# Fitting a Helical Minibinder to a Lar Family Protein

How can helices grip a surface of strands and loops where aromatic rings lie among lysines, polar side chains and exposed backbone? Covering the rings favors greasy residues, yet every polar group buried along the way needs a partner. This is the problem posed by our target, a Lar family restriction alleviation protein from the Rhizobium/Agrobacterium group. All structures here are computed, and every effect on binding comes from calculation rather than experiment.

Target sequence: MTETLLPCPFCGDKAQIEKWHGGQPDRHMVSCWNTDCDHDPRVIAETRAEAVQKWNRRAMMIVLECGGEAPLVYGLSPVQSLMKDVGGLDKAAQVTFDDIRAANDRIDAARRHLGDLVSRAFPPGKEIRWQYGNYVQRGVVTSLGMTGSINARNSKTGKAVSIYWSQILEVSHDPL

Starting binder: GMSFDEAMDELLDLMNETMLEIEEVAKNGGSIEEMMEVYMAFREIAEKYMEEFDYNEDIRDSVRSFRNMAFQFMRDVQ

Predicted structure:
Amino acid sequence: MTETLLPCPFCGDKAQIEKWHGGQPDRHMVSCWNTDCDHDPRVIAETRAEAVQKWNRRAMMIVLECGGEAPLVYGLSPVQSLMKDVGGLDKAAQVTFDDIRAANDRIDAARRHLGDLVSRAFPPGKEIRWQYGNYVQRGVVTSLGMTGSINARNSKTGKAVSIYWSQILEVSHDPL
Amino acid sequence: GMSFDEAMDELLDLMNETMLEIEEVAKNGGSIEEMMEVYMAFREIAEKYMEEFDYNEDIRDSVRSFRNMAFQFMRDVQ
Repeated sequence: MTETLLPCPFCGDKAQIEKWHGGQPDRHMVSCWNTDCDHDPRVIAETRAEAVQKWNRRAMMIVLECGGEAPLVYGLSPVQSLMKDVGGLDKAAQVTFDDIRAANDRIDAARRHLGDLVSRAFPPGKEIRWQYGNYVQRGVVTSLGMTGSINARNSKTGKAVSIYWSQILEVSHDPL
Repeated sequence: GMSFDEAMDELLDLMNETMLEIEEVAKNGGSIEEMMEVYMAFREIAEKYMEEFDYNEDIRDSVRSFRNMAFQFMRDVQ
């Protein structure tokens, strides 16, 4: 039984695992299948299980970056040790767990603010356009979706749709 | 067979339907893995369309655009 590889966290295409022959002993590499992936991510490990686990953990961390546990990069002992060794920094310059928690709370607040702004910018009844690639679609907002998304009715098909704010095209205002 | 314009219309409908399903999973407290499974089901179908039309740039760009948005949504709702 093999563990399932999560899709590439950047492009969403399949991941693949193969033997990596770049050293001794032979290792295992997981990489993105998509040759057009802008990031072309890969991981290498000594065993297949390690490679899969490393890939899935990285993919999960990237997908969850806004809502998951933040890495404790600034709270790790190497950073704190460097600050103490320099000797010129006082205790107020050291990163605490409370500092990291406060930063996470600000991120959460910013996400709520984003949802607020989106809901006010695109109220029910507003005509909107959105685009996937070169294909512009049109519809009328029906209700608020989850944070950052809007529910609408597609004007061409009459079907309900959900659109994330990043795909909504700005509408120019007529001059007076 | 199916014409390119018909395939694009179907694919755009599928993108819109996939987004609704992903949002429904999120609303019901579903995991990132569950949302990713919905996306991957879409991607399997989209891959067949892209293969049929030799990875025509317009299809490929539309799929990439949808993927980028879907992944941003999943990151933002967790």

The binder has 78 residues in three helices. At the start, helices 1 and 3 flank the target's Y132 and reach along its strands to M146. Each round mutates the working design, the best binder so far, and is compared with it.

## Round 1

Problem: What happens with E23->T in helix 1 and Q72->E in helix 3?

Solution: Predicted affinity rises, and both mutations are carried forward. E23 hydrogen-bonded to the target's S149, S162 and M146 backbone; the shorter threonine keeps only the bond to S162. E72 still lies against target Y164 and adds a hydrogen bond to S166, a natural partner for a carboxylate. The binder also shifts, so neither mutation can take sole credit.

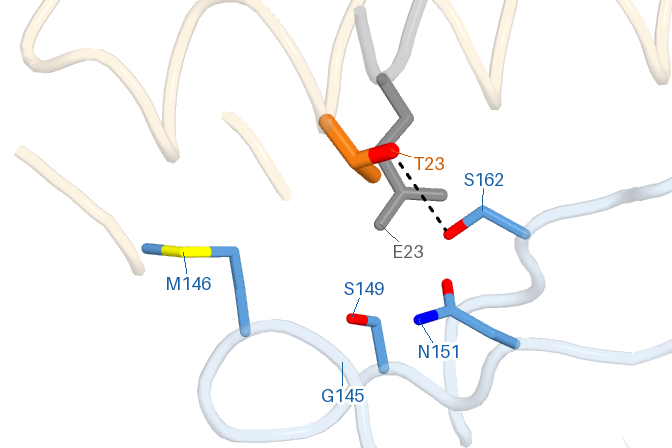
E23->T near target M146, S149 and S162, with the old side chain gray, the new one orange and target residues blue. Only one of the repeated predictions is pictured each time, with dashes for its possible hydrogen bonds; the description keeps to bonds found in a majority of the models.

## Round 2

Problem: How does S62->V, in helix 3, fare?

Solution: It comes out far behind in the prediction. Serine hydrogen-bonded to the backbone of target Y132, whereas valine only presses against Y132 and Y135, and the binder moves. A branched, nonpolar side chain may fit poorly so close to the target's backbone.

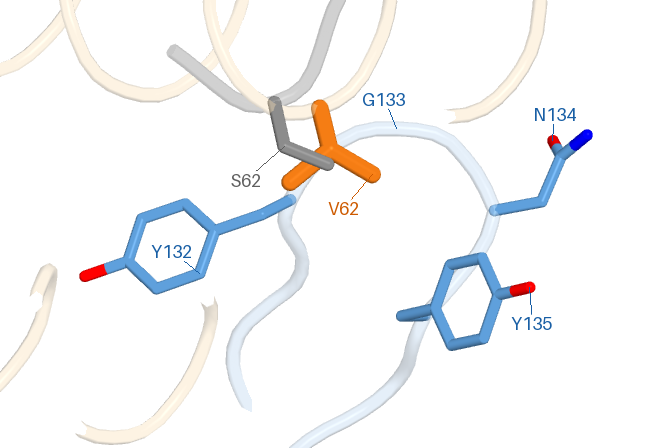
S62->V beside target Y132, G133, N134 and Y135.

## Round 3

Problem: What does D9->S do in helix 1?

Solution: Predicted affinity falls steeply. D9 formed a salt bridge with target K156, which neutral serine cannot reproduce. The variant has no reliable placement on the target, so the lost charge is a likely cause rather than a demonstrated one.

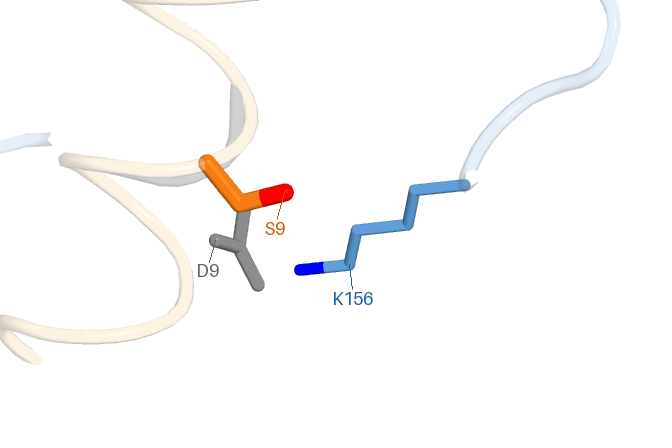
D9->S near target K156, with the variant laid onto the earlier pose.

## Round 4

Problem: Further along helix 1, what comes of M15->F?

Solution: There is a large decrease in predicted affinity. M15 rested against target Y132, and with phenylalanine the binding arrangement becomes uncertain. A rigid ring may be unable to settle where flexible methionine does.

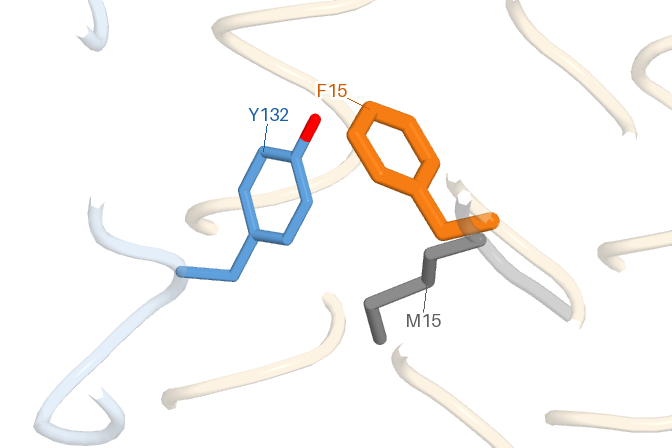
M15->F beside target Y132, with the variant laid onto the earlier pose.

## Round 5

Problem: What is the effect of R60->Q, early in helix 3?

Solution: The variant comes out behind in the prediction. R60 paired with the target's D13, while glutamine finds no lasting partner and the binder shifts. That salt bridge probably helps steady the working design.

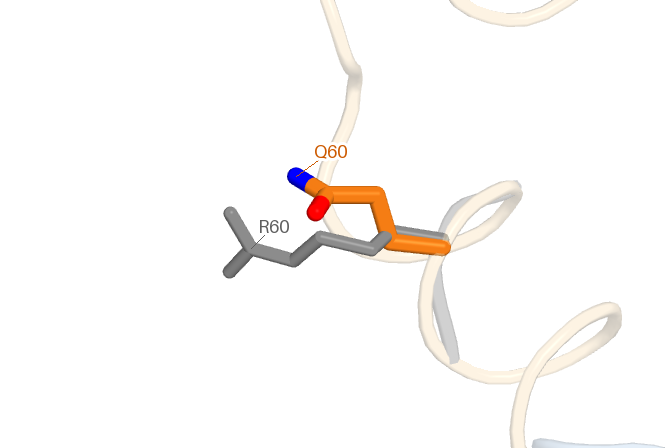
R60->Q, with the old binder laid onto the new pose and no target residue near enough to draw.

## Round 6

Problem: How do M15->H and E17->L, both in helix 1, fare together?

Solution: Predicted affinity falls sharply, and the model cannot dock the variant convincingly. Histidine puts a polar ring where methionine met target Y132, and leucine removes the charge that paired with target K159. Either could be responsible.

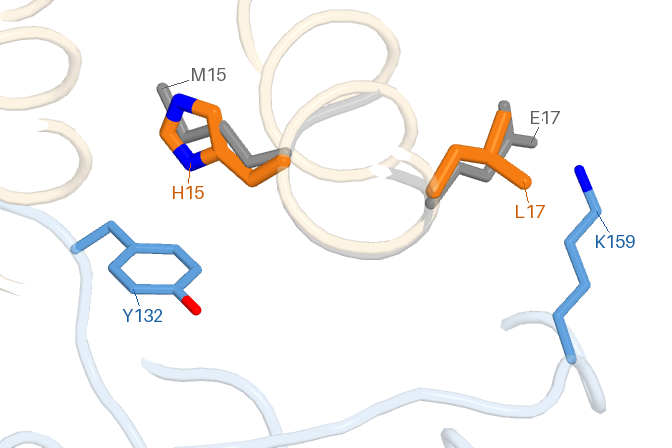
M15->H and E17->L near target Y132 and K159, with the variant laid onto the earlier pose.

## Round 7

Problem: What about M15->A in helix 1 with M40->Q in helix 2?

Solution: The pair comes out far behind in the prediction, with no trustworthy complex. Alanine has little reach toward target Y132, and glutamine makes polar a residue that touched target L6. All three replacements of M15 have now fared badly, suggesting that its length and flexibility matter, though only phenylalanine was tested alone.

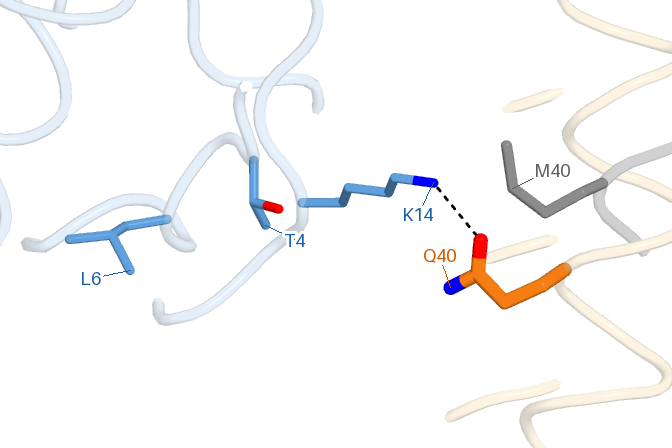
M40->Q near target T4, L6 and K14.

## Round 8

Problem: With one mutation per helix, what do D9->E, R43->V and E72->N produce?

Solution: Predicted affinity decreases greatly. D9->E keeps the charge facing target K156 but lengthens its reach. Valine shortens the side chain that touched target P7, and asparagine removes the carboxylate that bonded to target S166. Without a dependable model of the complex, we cannot apportion the loss.

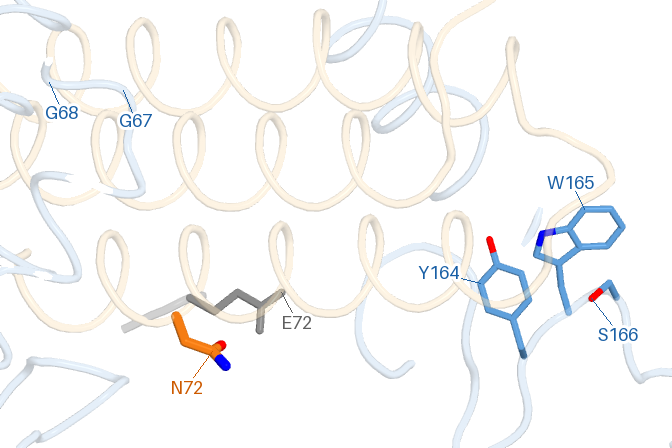
E72->N near target Y164, W165 and S166.

## Round 9

Problem: What follows from E44->R in helix 2, plus S62->E and M69->Q in helix 3?

Solution: A large fall in predicted affinity follows, and the binder's position is unresolved. E44 had no persistent target contact, S62 bonded to the backbone of target Y132, and M69 nestled among target Y132, Y164 and Q167. A charge reversal, an added charge and a new amide arrive together, so their effects cannot be separated here.

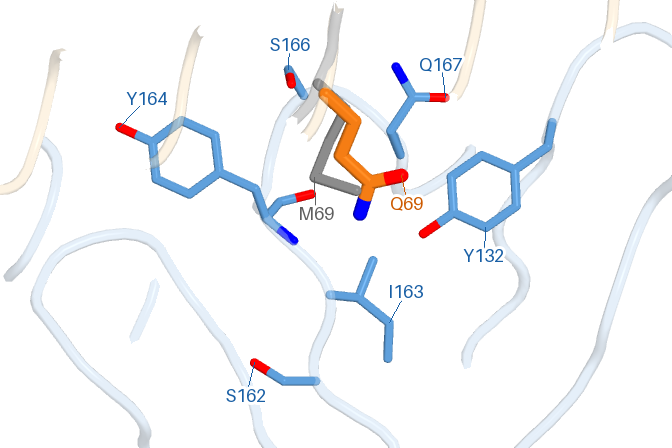
M69->Q among target Y132, Y164 and Q167, with the variant laid onto the earlier pose.

## Round 10

Problem: How does the binder respond to L20->I in helix 1, with R60->Y and D76->T in helix 3?

Solution: It comes out far behind in the prediction. I20 touches target V161 as well as A160, but Y60 loses the salt bridge to target D13. T76 keeps a hydrogen bond to target Y164 while trading aspartate's salt bridge with target R111 for a bond from its own backbone. The binder shifts, and the lost charge pairs plausibly outweigh the new contacts.

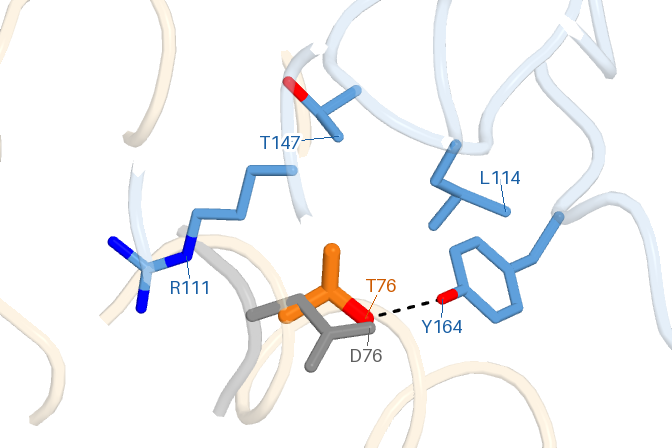
D76->T near target R111, T147 and Y164.

## Round 11

Problem: What does S65->D do in the middle of helix 3?

Solution: Predicted affinity is essentially unchanged, and the working design keeps serine. Like serine, aspartate touches target Y132 and hydrogen-bonds to the backbone of G133. It loses the bond to target Q167, which therefore seems dispensable.

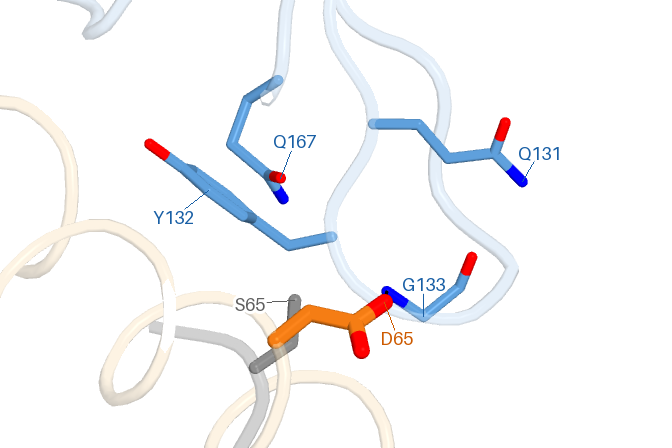
S65->D near target Y132, G133 and Q167.

## Round 12

Problem: What happens with M69->Q alone, in helix 3?

Solution: Predicted affinity increases, and Q69 joins the working design. Glutamine keeps methionine's contacts with target Y132, Y164 and Q167, and adds hydrogen bonds to Y132 and the backbone of Y164. It seems to fill similar space while satisfying nearby polar groups. The loss in round 9 therefore points to E44->R, S62->E or the combination.

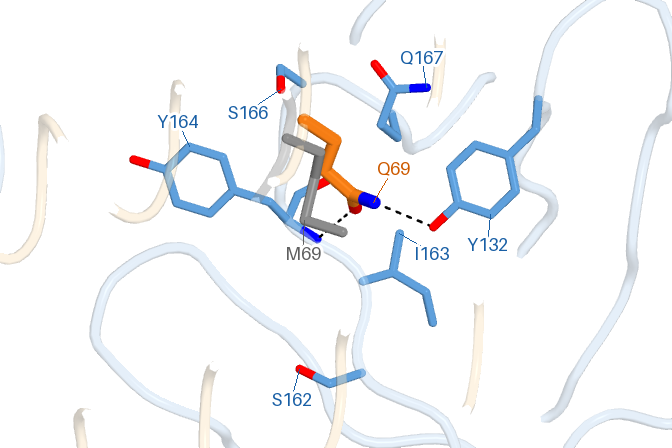
M69->Q among target Y132, S162, Y164 and Q167.

## Round 13

Problem: How do M8->I and M19->R in helix 1 fare with R43->M in helix 2?

Solution: Predicted affinity falls a long way, and no credible binding mode emerges. M8 lay against target Y135, M19 touched target S162, and R43 hydrogen-bonded to the backbone of target G12. Adding a bulky charge at 19 or removing a donor at 43 could hurt, but no mutation is isolated.

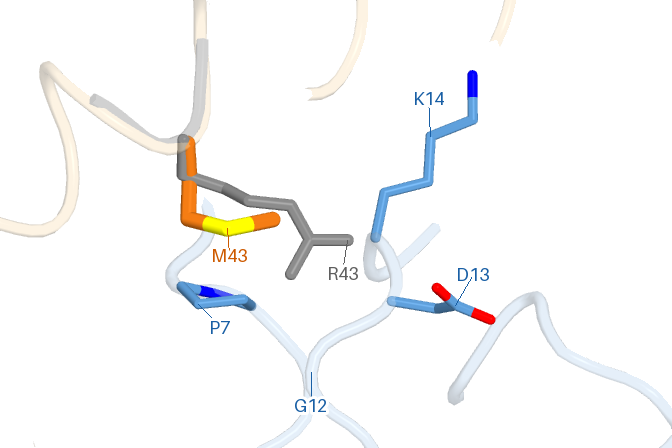
R43->M near target P7, G12, D13 and K14, with the variant laid onto the earlier pose.

## Round 14

Problem: What results from D13->E in helix 1, Y55->V in a loop and F66->H in helix 3?

Solution: The trio comes out far behind in the prediction, its placement in doubt. The binder's D13 paired with target K159, Y55 only grazed target K14, and F66 leaned on target Y132. A longer acid might misalign the salt bridge, or histidine might cover the tyrosine less well.

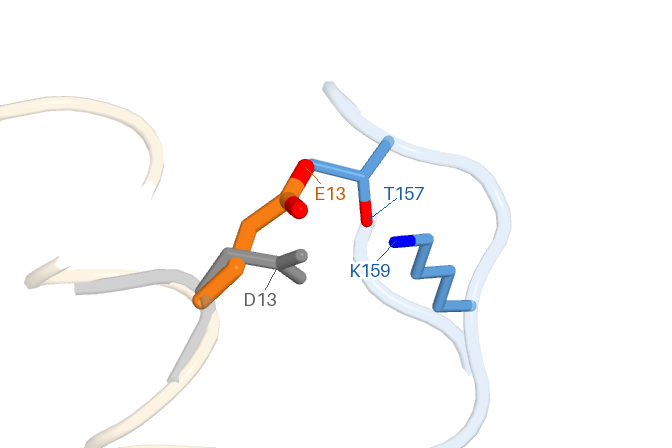
D13->E near target T157 and K159, with the variant laid onto the earlier pose.

## Round 15

Problem: What do M19->R and T23->D do, a turn apart in helix 1?

Solution: Predicted affinity decreases sharply, and the complex cannot be modelled with assurance. Both original residues touched target S162, with T23 hydrogen-bonding to it. Charges may be costly to bury on this neutral patch. M19->R has now appeared in two large losses, though never alone.

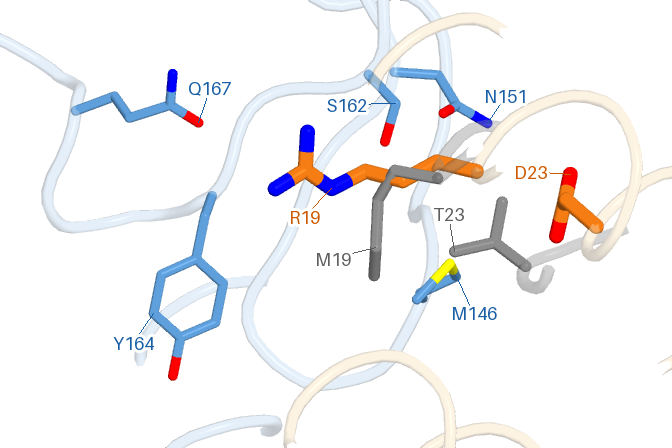
M19->R and T23->D near target M146, N151, S162 and Y164.

## Round 16

Problem: Returning to helix 3, how does S65->I fare?

Solution: Predicted affinity falls. Isoleucine still touches target Y132 but gives up serine's hydrogen bonds to target Q167 and the G133 backbone. Aspartate kept the G133 bond and made little difference, so a small polar partner for that backbone appears to be what counts.

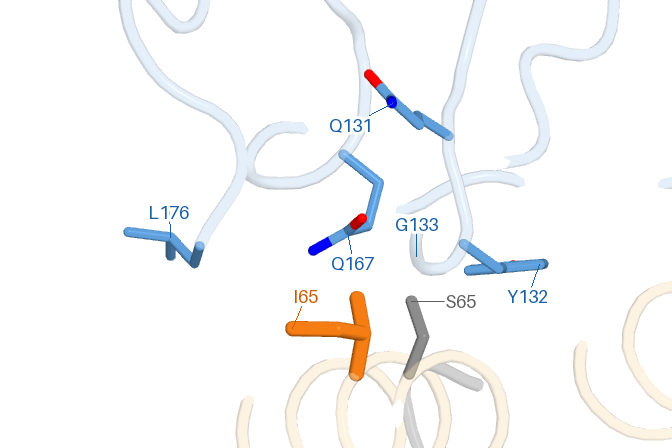
S65->I near target Y132, G133 and Q167.

## Round 17

Problem: What is the result of M8->I and N16->D in helix 1, with F71->M in helix 3?

Solution: This variant comes out ahead in the prediction and becomes the working design. I8 keeps the contact with target Y135. N16 hydrogen-bonded to target W130 and Q137; D16 bonds to W130, Y132 and N154, all able to donate to a carboxylate. Position 71 moves from target V63 to W33.

As the binder shifts, Q69 finds hydrogen bonds to target Q167 and the Q131 backbone, while S62 loses its bond to target Y132, so that bond is apparently not essential. The D16 network is an attractive explanation for the gain, but the three mutations share the credit.

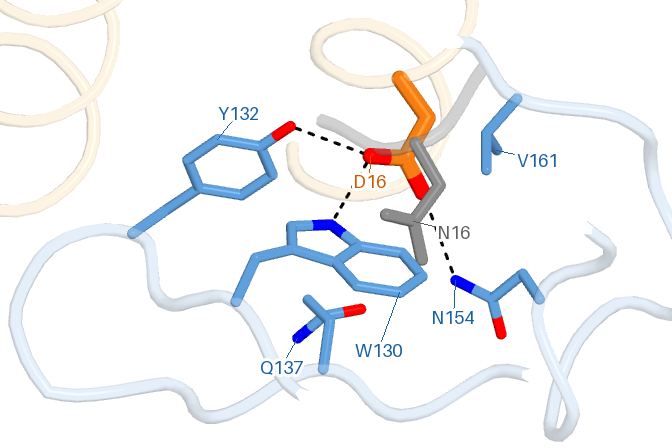
N16->D among target W130, Y132, Q137, N154 and V161.

## Round 18

Problem: What happens with M50->E in helix 2, Y55->D in the loop and M71->F in helix 3?

Solution: Predicted affinity falls steeply. Position 50 has no regular target contact before or after, and D55 loses tyrosine's faint touch on target W20 and G22. F71 sits against target G12, where M71 met W33. The binder moves and D16 loses its bonds to target W130 and Y132, suggesting that distant mutations can disturb this network.

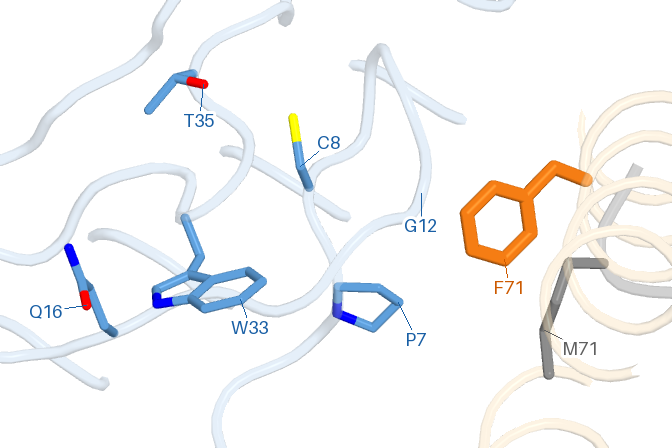
M71->F near target G12, W33 and T35.

## What this target wants

The best design is that of round 17, carrying M8->I, N16->D, E23->T, M69->Q, F71->M and Q72->E. It comes out far ahead of the start in the prediction, with a confidently modelled interface.

Final binder: GMSFDEAIDELLDLMDETMLEITEVAKNGGSIEEMMEVYMAFREIAEKYMEEFDYNEDIRDSVRSFRNQAMEFMRDVQ

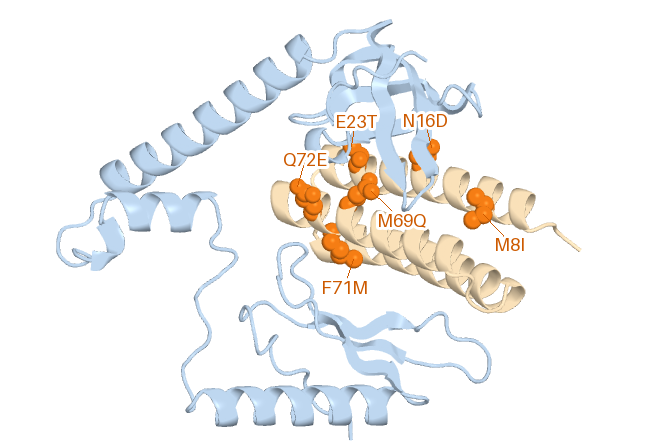
The final complex, with the target pale blue, the binder pale orange and side chains that differ from the start as orange spheres.

The predictions favor nonpolar cover for the target's Y132 and Y135, supplied by binder I8, L12, M15 and F66. Binder F73 and V77 cover target M146, and M71 meets target W33.

Within that cover, they favor polar side chains with partners: D16 facing target W130, Y132 and N154, and Q69 beside target Y132 and Q167. Positions 62 and 65 suit small polar residues next to the target's backbone. Around the edge, binder D9, D13 and E17 pair with target K156 and K159, while T23, E72 and D76 hydrogen-bond to target S162, S166 and Y164, respectively.

The predictions argue against replacing M15, removing the acid at 9 or the arginine at 60, and putting branched hydrophobic residues at 62 or 65. New charges at 19 and 23 also look unfavorable, although that evidence comes only from combined mutations.